Researcher: The target is ribosome maturation factor RimP from Actinomycetaceae: MAHPARDARLEELLGPVVAREDLELDTVVRTRSGGTPLVRVTVDTPLVEGAGEQARVDSDTLAAVSRAVSAALDRADPIDGEYLLEVSTPGAERELTEPRHWKRQVGLPVRVKLRDGGHVSGRVRAADDVSATLETDGGTTTIEYANMKKARARVELGSKD

The starting nanobody, numbered sequentially along its chain, is: QVQLVETGGGLVQPGGSLRLSCTASGFTLNNYEMNWVRQAPGKGLEWLSGILAGKNVAYYADSVKGRFTISRDNAKNTLYLQMNSLQPDDTAVYFCAKGRPDIPGSYDLSGFDIWGQGTQVTVSS

Predicted complex (target, then binder):
């Protein structure tokens, strides 16, 4: 299955636009939906390091940033022809590929596939620019991002916290 | 008279798909932001998706991103929600809703002023 490609030029264009709406741009991906070109923009609240659980983006804010993104794309006209625009937040089980994703996940569960083939699941205790510390059933462990093959946020189903 | 009527609900197995329709009478859908909202048993209202007035611009809640697609057919004055990969947690009454009055030159997305009666979706094996 081909992976949708991130579009760095559109990310550079839309980053400031999203920031003016007090949000943080996560990704811009170009793909297709039923043969129609699709631009998928993912936004999130700005990372507040040390705040624990981060704020969520509500529907009014998504609508506002969608208008701003749409207007910016109309002005720049960077895409030939008609296309669909989708704006959303990252999914509940997003892949963690940057230190900012990990810092945002502090206090929340993750699953990590290590480059050596092992797996680690736990709750993120701390994250910095090079590593994350997880609380697991077996105790606390610190894993460098360079040693991770894949990492993904987990949803707490049936949690009684 | 202004009215929204949802159809397309029903019983579906986990992993299945349904397409909900919402037909508007008395106003033109394309002139307003349109939304889908659901209410699961014993829970409050959950906003799912919106589509901007007059534009092919959609936005989605985390819970449905990648599985649900909002769309509009202006010729039929009908809003759709295509729901794929349905799971038991998607069981709910689904409503379409018109955003607060879209007076030319202004827009308020903090609430909805016209709602349909809702259509039941049940996902059960």
């Amino acid at each position: 299955m081909a992976h949708p490609a991130r579009d760095a030029r559109l990310e550079e264009l839309l980053g400031p636009v999203v920031a003016r709406e007090d949000l943080e741009l996560d990704t811009v991906v170009r793909t297709r939906s039923g043969g129609t070109p699709l631009v998928r923009v993912t936004v999130d609240t700005p990372l507040v390091e040390g705040a624990g659980e981060q704020a969520r983006v509500d529907s009014d804010t998504l609508a506002a940033v969608s208008r701003a993104v749409s207007a910016a794309l109309d002005r720049a006209d960077p895409i030939d022809g008609e296309y669909l625009l989708e704006v959303s937040t990252p999914g509940a089980e997003r892949e963690l590929t940057e230190p900012r994703h990990w810092k945002r996940q502090v206090g929340l569960p993750v699953r990590v596939k290590l480059r050596d083939g092992g797996h680690v699941s736990g709750r993120v205790r701390a994250a910095d620019d090079v590593s994350a510390t997880l609380e697991t059933d077996g105790g606390t462990t610190t894993i460098e991002y360079a040693n991770m093959k894949k990492a993904r946020a987990r949803v707490e189903l049936g949690s009684k916290d | 008279q202004v009215q929204l009527v949802e159809t397309g609900g029903g019983l579906v197995q986990p992993g299945g798909s349904l397409r909900l329709s919402c037909t508007a009478s008395g106003f033109t859908l394309n002139n307003y932001e349109m939304n889908w909202v659901r209410q699961a048993p014993g829970k409050g209202l959950e906003w799912l998706s919106g589509i901007l007035a007059g534009k092919n611009v959609a936005y989605y809640a985390d819970s449905v991103k990648g599985r649900f697609t909002i769309s509009r057919d202006n010729a039929k004055n009908t809003l759709y929600l295509q729901m794929n990969s349905l799971q038991p947690d998607d069981t709910a009454v689904y409503f379409c809703a018109k955003g607060r009055p879209d007076i030319p030159g202004s827009y308020d997305l903090s609430g909805f002023d016209i709602w349909g009666q809702g259509t039941q979706v049940t996902v059960s094996s």

Modeller: All the structures and binding effects here come from computation rather than measurement.

Researcher: What does E33R, in the nanobody's CDR1, do?

Modeller: It is predicted to weaken binding. E33 only grazes the target's A63, and the arginine candidate has no reliable pose, so the contacts explain little. A positive charge may be unwelcome near the target's R67. The starting design remains the incumbent.

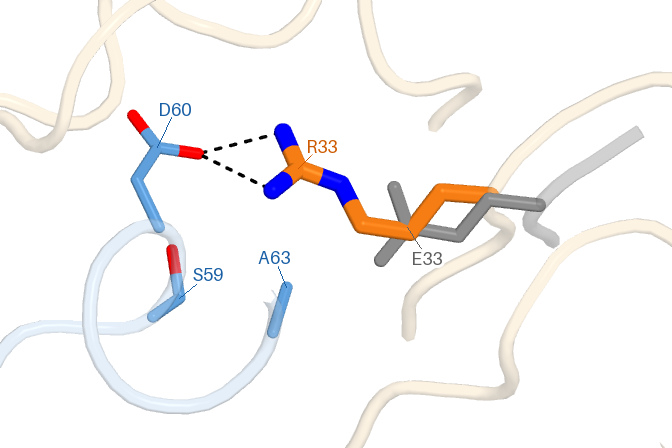
E33R beside target S59, D60 and A63, with the old side chain gray, the new one orange and target residues blue. Throughout, dashed lines are the polar contacts of just the one model drawn; a bond that most other predictions lack is treated as absent in the text.

Researcher: How does Y59R in CDR2 fare?

Modeller: It is far inferior by the score. The tyrosine rests against the target's helical L62, A63 and S66 and its strand residue V87. The candidate cannot be placed with confidence; presumably a flexible, charged side chain suits this largely nonpolar patch poorly. Y59 stays.

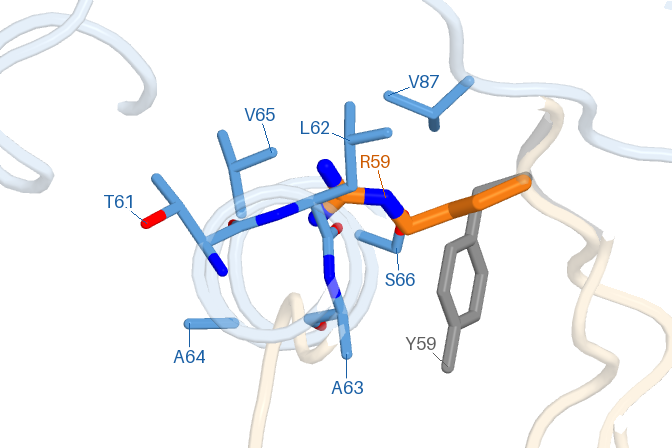
Y59R laid onto the earlier pose, with target residues including L62, A63, S66 and V87.

Researcher: And N56K, in the same loop?

Modeller: Predicted binding weakens, so N56 is kept. It lies against the target's L84 and forms a backbone hydrogen bond with target L85. Lysine could in principle make that bond too, but no dependable pose emerges. Asparagine may better support the local loop shape.

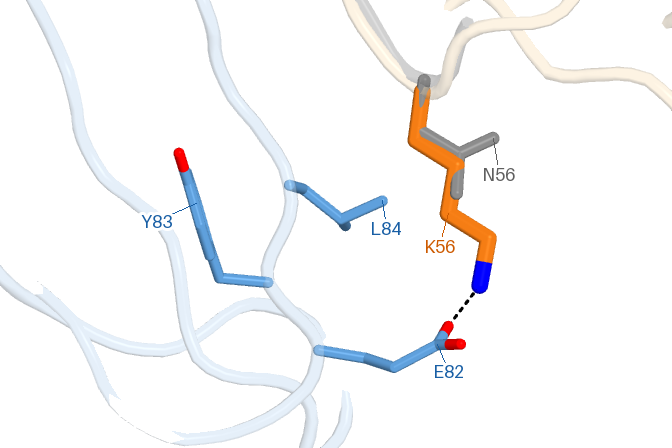
N56K near target E82, Y83 and L84.

Researcher: What about V57N, next door?

Modeller: By the score, it is far inferior and is dropped. Valine makes a hydrophobic contact with the target's L85. Asparagine leaves the pose uncertain, and its polar amide is probably a poor partner for that leucine.

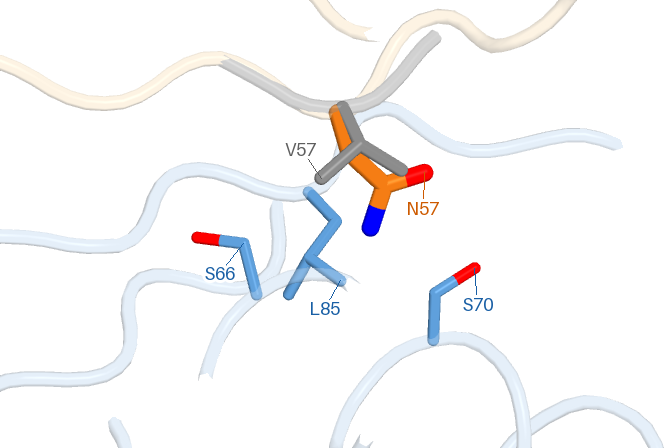
V57N laid onto the earlier pose, with target S66, S70 and L85.

Researcher: What happens with L52R, also in CDR2?

Modeller: That mutation is predicted to weaken binding greatly. L52 leans on S66 and R67 of the target helix. There is no trustworthy pose with arginine, which would plausibly bring its positive charge too near the target's R67. The incumbent stands.

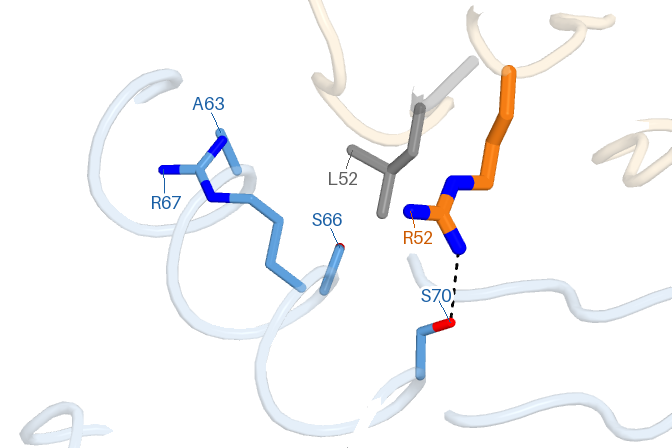
L52R beside target A63, S66, R67 and S70.

Researcher: How does Y59I compare with the incumbent?

Modeller: It is inferior by the score and is set aside. Its placement is unresolved, but I infer that hydrophobicity alone is insufficient: a shorter, branched side chain may fail to span from the target helix to V87 as the tyrosine ring does.

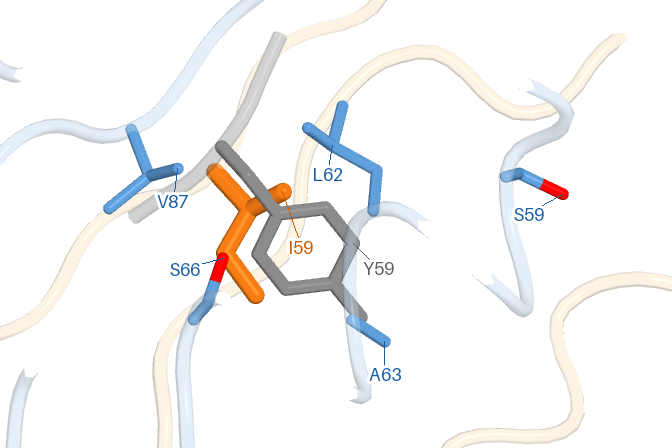
Y59I among target S59, L62, A63, S66 and V87.

Researcher: What does V57T give?

Modeller: Much weaker predicted binding, so valine stays. Threonine has nearly the same shape, with a hydroxyl replacing a methyl group, yet yields no convincing pose. That suggests the spot beside the target's L85 needs a nonpolar surface.

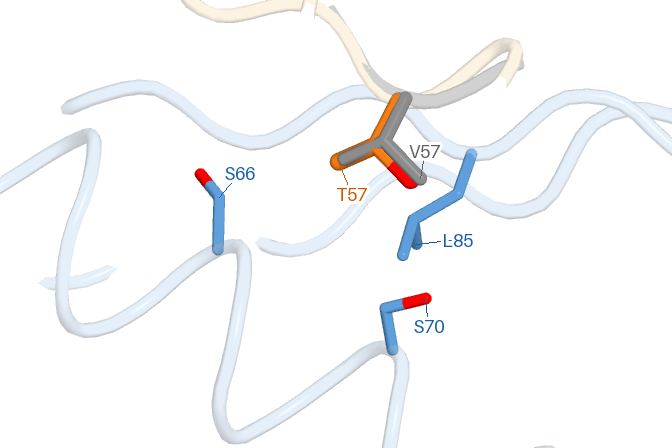
V57T laid onto the earlier pose, with target S66, S70 and L85.

Researcher: What about Y107G, in CDR3?

Modeller: This candidate is superior by the score and becomes the incumbent. Y107 lies against the target's R67, whereas G107 makes a backbone hydrogen bond to the target's D60. The nanobody's S106 gains one to D60 as well. Removing the ring and freeing the backbone may let the loop settle against the beginning of the helix.

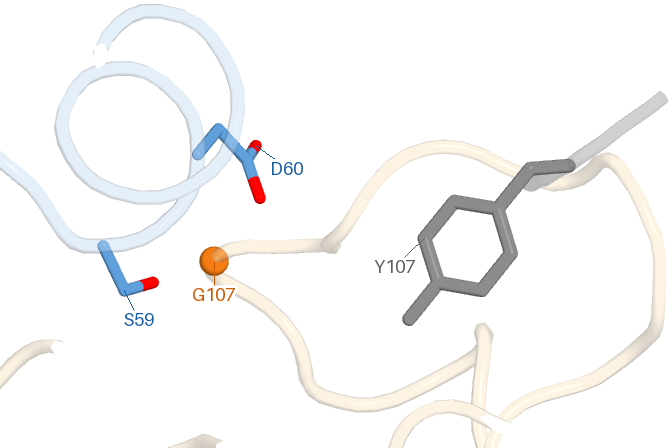
Y107G with target S59 and D60, the earlier binder laid onto the candidate's pose.

Researcher: With G107 in place, what does S106P do?

Modeller: It is predicted to strengthen binding, so the incumbent now carries both mutations. Serine's backbone hydrogen bond gives way to proline packing against the target's S59 and D60. Elsewhere, nanobody K55 loses its hydrogen bond to target S70, and nanobody K65 loses its bond to target S88. The ring's fit, perhaps with a stiffer loop, seems to outweigh those losses.

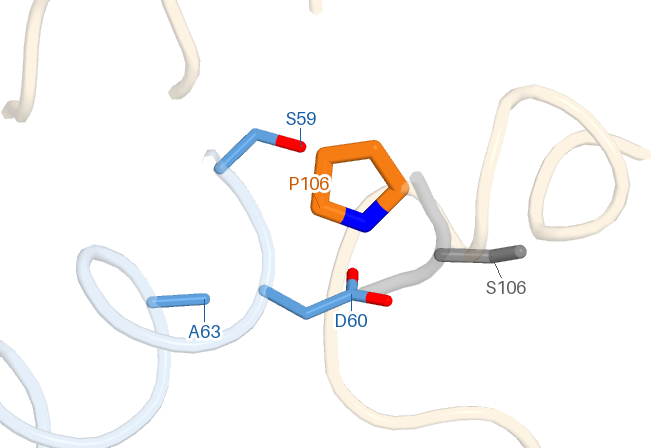
S106P beside target S59, D60 and A63.

Researcher: And P106T, at that same position?

Modeller: Threonine is inferior by the score, and proline is retained. The backbone hydrogen bond to target D60 returns, as does the bond from nanobody K55 to target S70. However, the proline packing goes, along with a contact the incumbent's V57 makes with S70. Packing appears to matter more here than these hydrogen bonds.

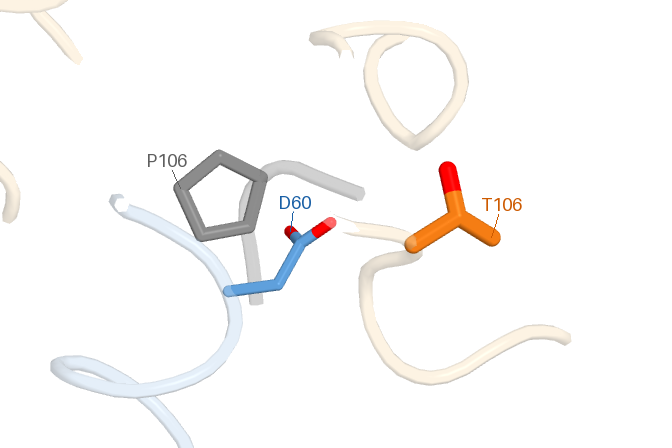
P106T with target D60, the earlier binder laid onto the candidate's pose.

Researcher: Back in CDR2, how does L52Q fare?

Modeller: Binding is predicted to weaken sharply, so L52 remains. In the incumbent it rests on the target's R67, while the glutamine candidate has no credible placement. Glutamine is neutral, so charge repulsion cannot explain both mutations at this position. Loss of leucine's nonpolar packing is the likelier shared cause.

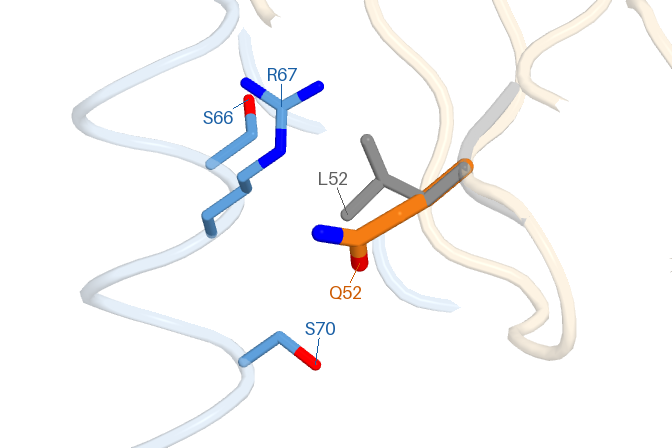
L52Q laid onto the earlier pose, with target S66, R67 and S70.

Researcher: What is the effect of K55E, in that loop?

Modeller: The candidate is inferior by the score. K55 forms a salt bridge with the target's D74. Glutamate gains a hydrogen bond to target S70 but puts a negative charge close to D74. Trading attraction for repulsion probably costs more than the bond repays, and lysine is kept.

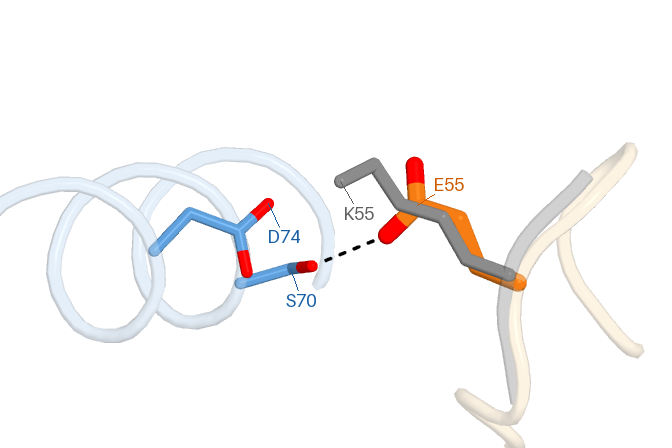
K55E beside target S70 and D74.

Researcher: What about Y59H?

Modeller: It is predicted to weaken binding substantially and is not carried forward. Histidine is aromatic, but smaller and more polar than tyrosine, and gives no reliable pose. Taken with arginine and isoleucine, this suggests that the target's L62, A63, S66 and V87 favor a large, uncharged ring.

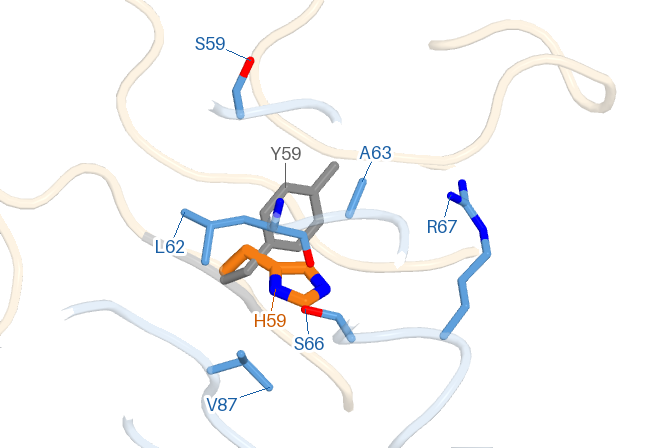
Y59H laid onto the earlier pose, with target residues including L62, A63, S66 and V87.

Researcher: How does V57Y do?

Modeller: It is far inferior by the score, leaving the incumbent unchanged. Valine sits against the target's S70 and L85, whereas tyrosine touches target G15, P16 and A19 in a different pose. The ring may be too large for the original site, so those contacts are no sign of a better fit.

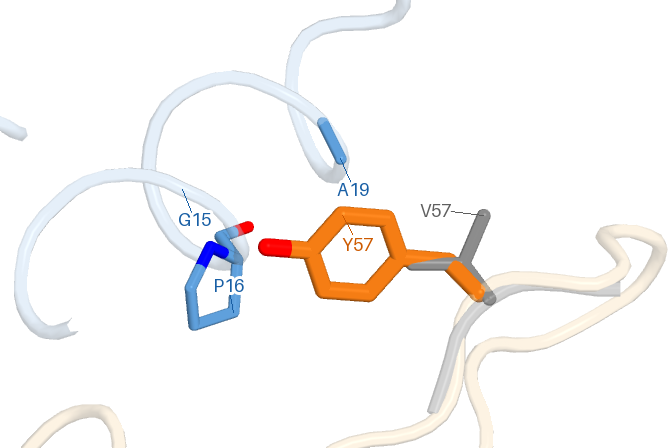
V57Y with target G15, P16 and A19, the earlier binder laid onto the candidate's pose.

Researcher: And V57L?

Modeller: Predicted binding is much weaker, and V57 stays. Leucine preserves the nonpolar character, yet the complex cannot be modelled confidently. Together with the other mutations here, that implies the space between the target's S70 and L85 selects for size and branching as well as hydrophobicity.

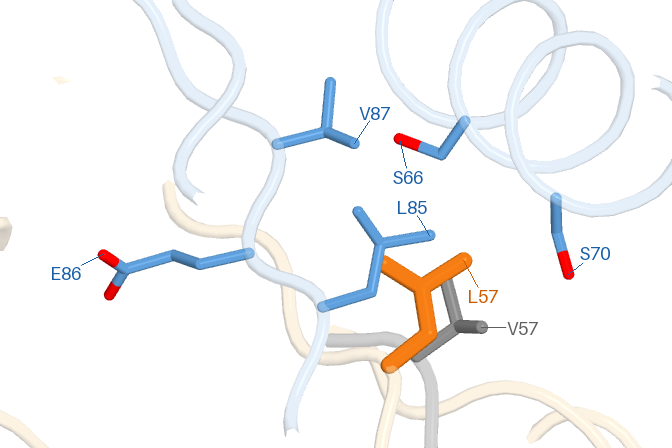
V57L among target S66, S70, L85, E86 and V87.

Researcher: Which design is best overall?

Modeller: The one carrying Y107G and S106P. It is far superior to the start by the score, and its predicted interface is moderately confident. Its sequence is: QVQLVETGGGLVQPGGSLRLSCTASGFTLNNYEMNWVRQAPGKGLEWLSGILAGKNVAYYADSVKGRFTISRDNAKNTLYLQMNSLQPDDTAVYFCAKGRPDIPGPGDLSGFDIWGQGTQVTVSS

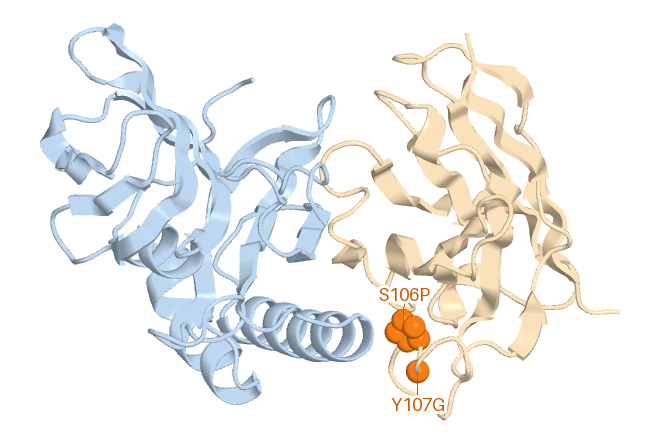
The whole final complex, with the target pale blue, the nanobody pale orange and side chains that differ from the start as orange spheres.

Researcher: What does this target want from a binder?

Modeller: The predictions favor backbone pairing along the target's strand, with nanobody N56, A58 and Y60 hydrogen bonding to the stretch containing L85 and V87. Around that pairing, they favor asparagine at binder position 56, a compact, nonpolar valine at 57 and a tyrosine at 59 spanning helix and strand.

Along the target helix, they favor leucine at binder position 52 against R67 and a positive charge at 55 facing D74. Nanobody E33 also forms a salt bridge with target R67 in the final model. In CDR3, the preference is for proline at 106 and glycine at 107, both against target D60.

The framework contributes too: W47 touches target S59 and L62, while D62 and K65 hydrogen bond to target T89, though no candidate tests these positions.

The predictions argue against reversing the binder's charges at 33 or 55, putting polar side chains at 52 or 57, adding bulk at 57, placing lysine at 56 or giving up the tyrosine at 59.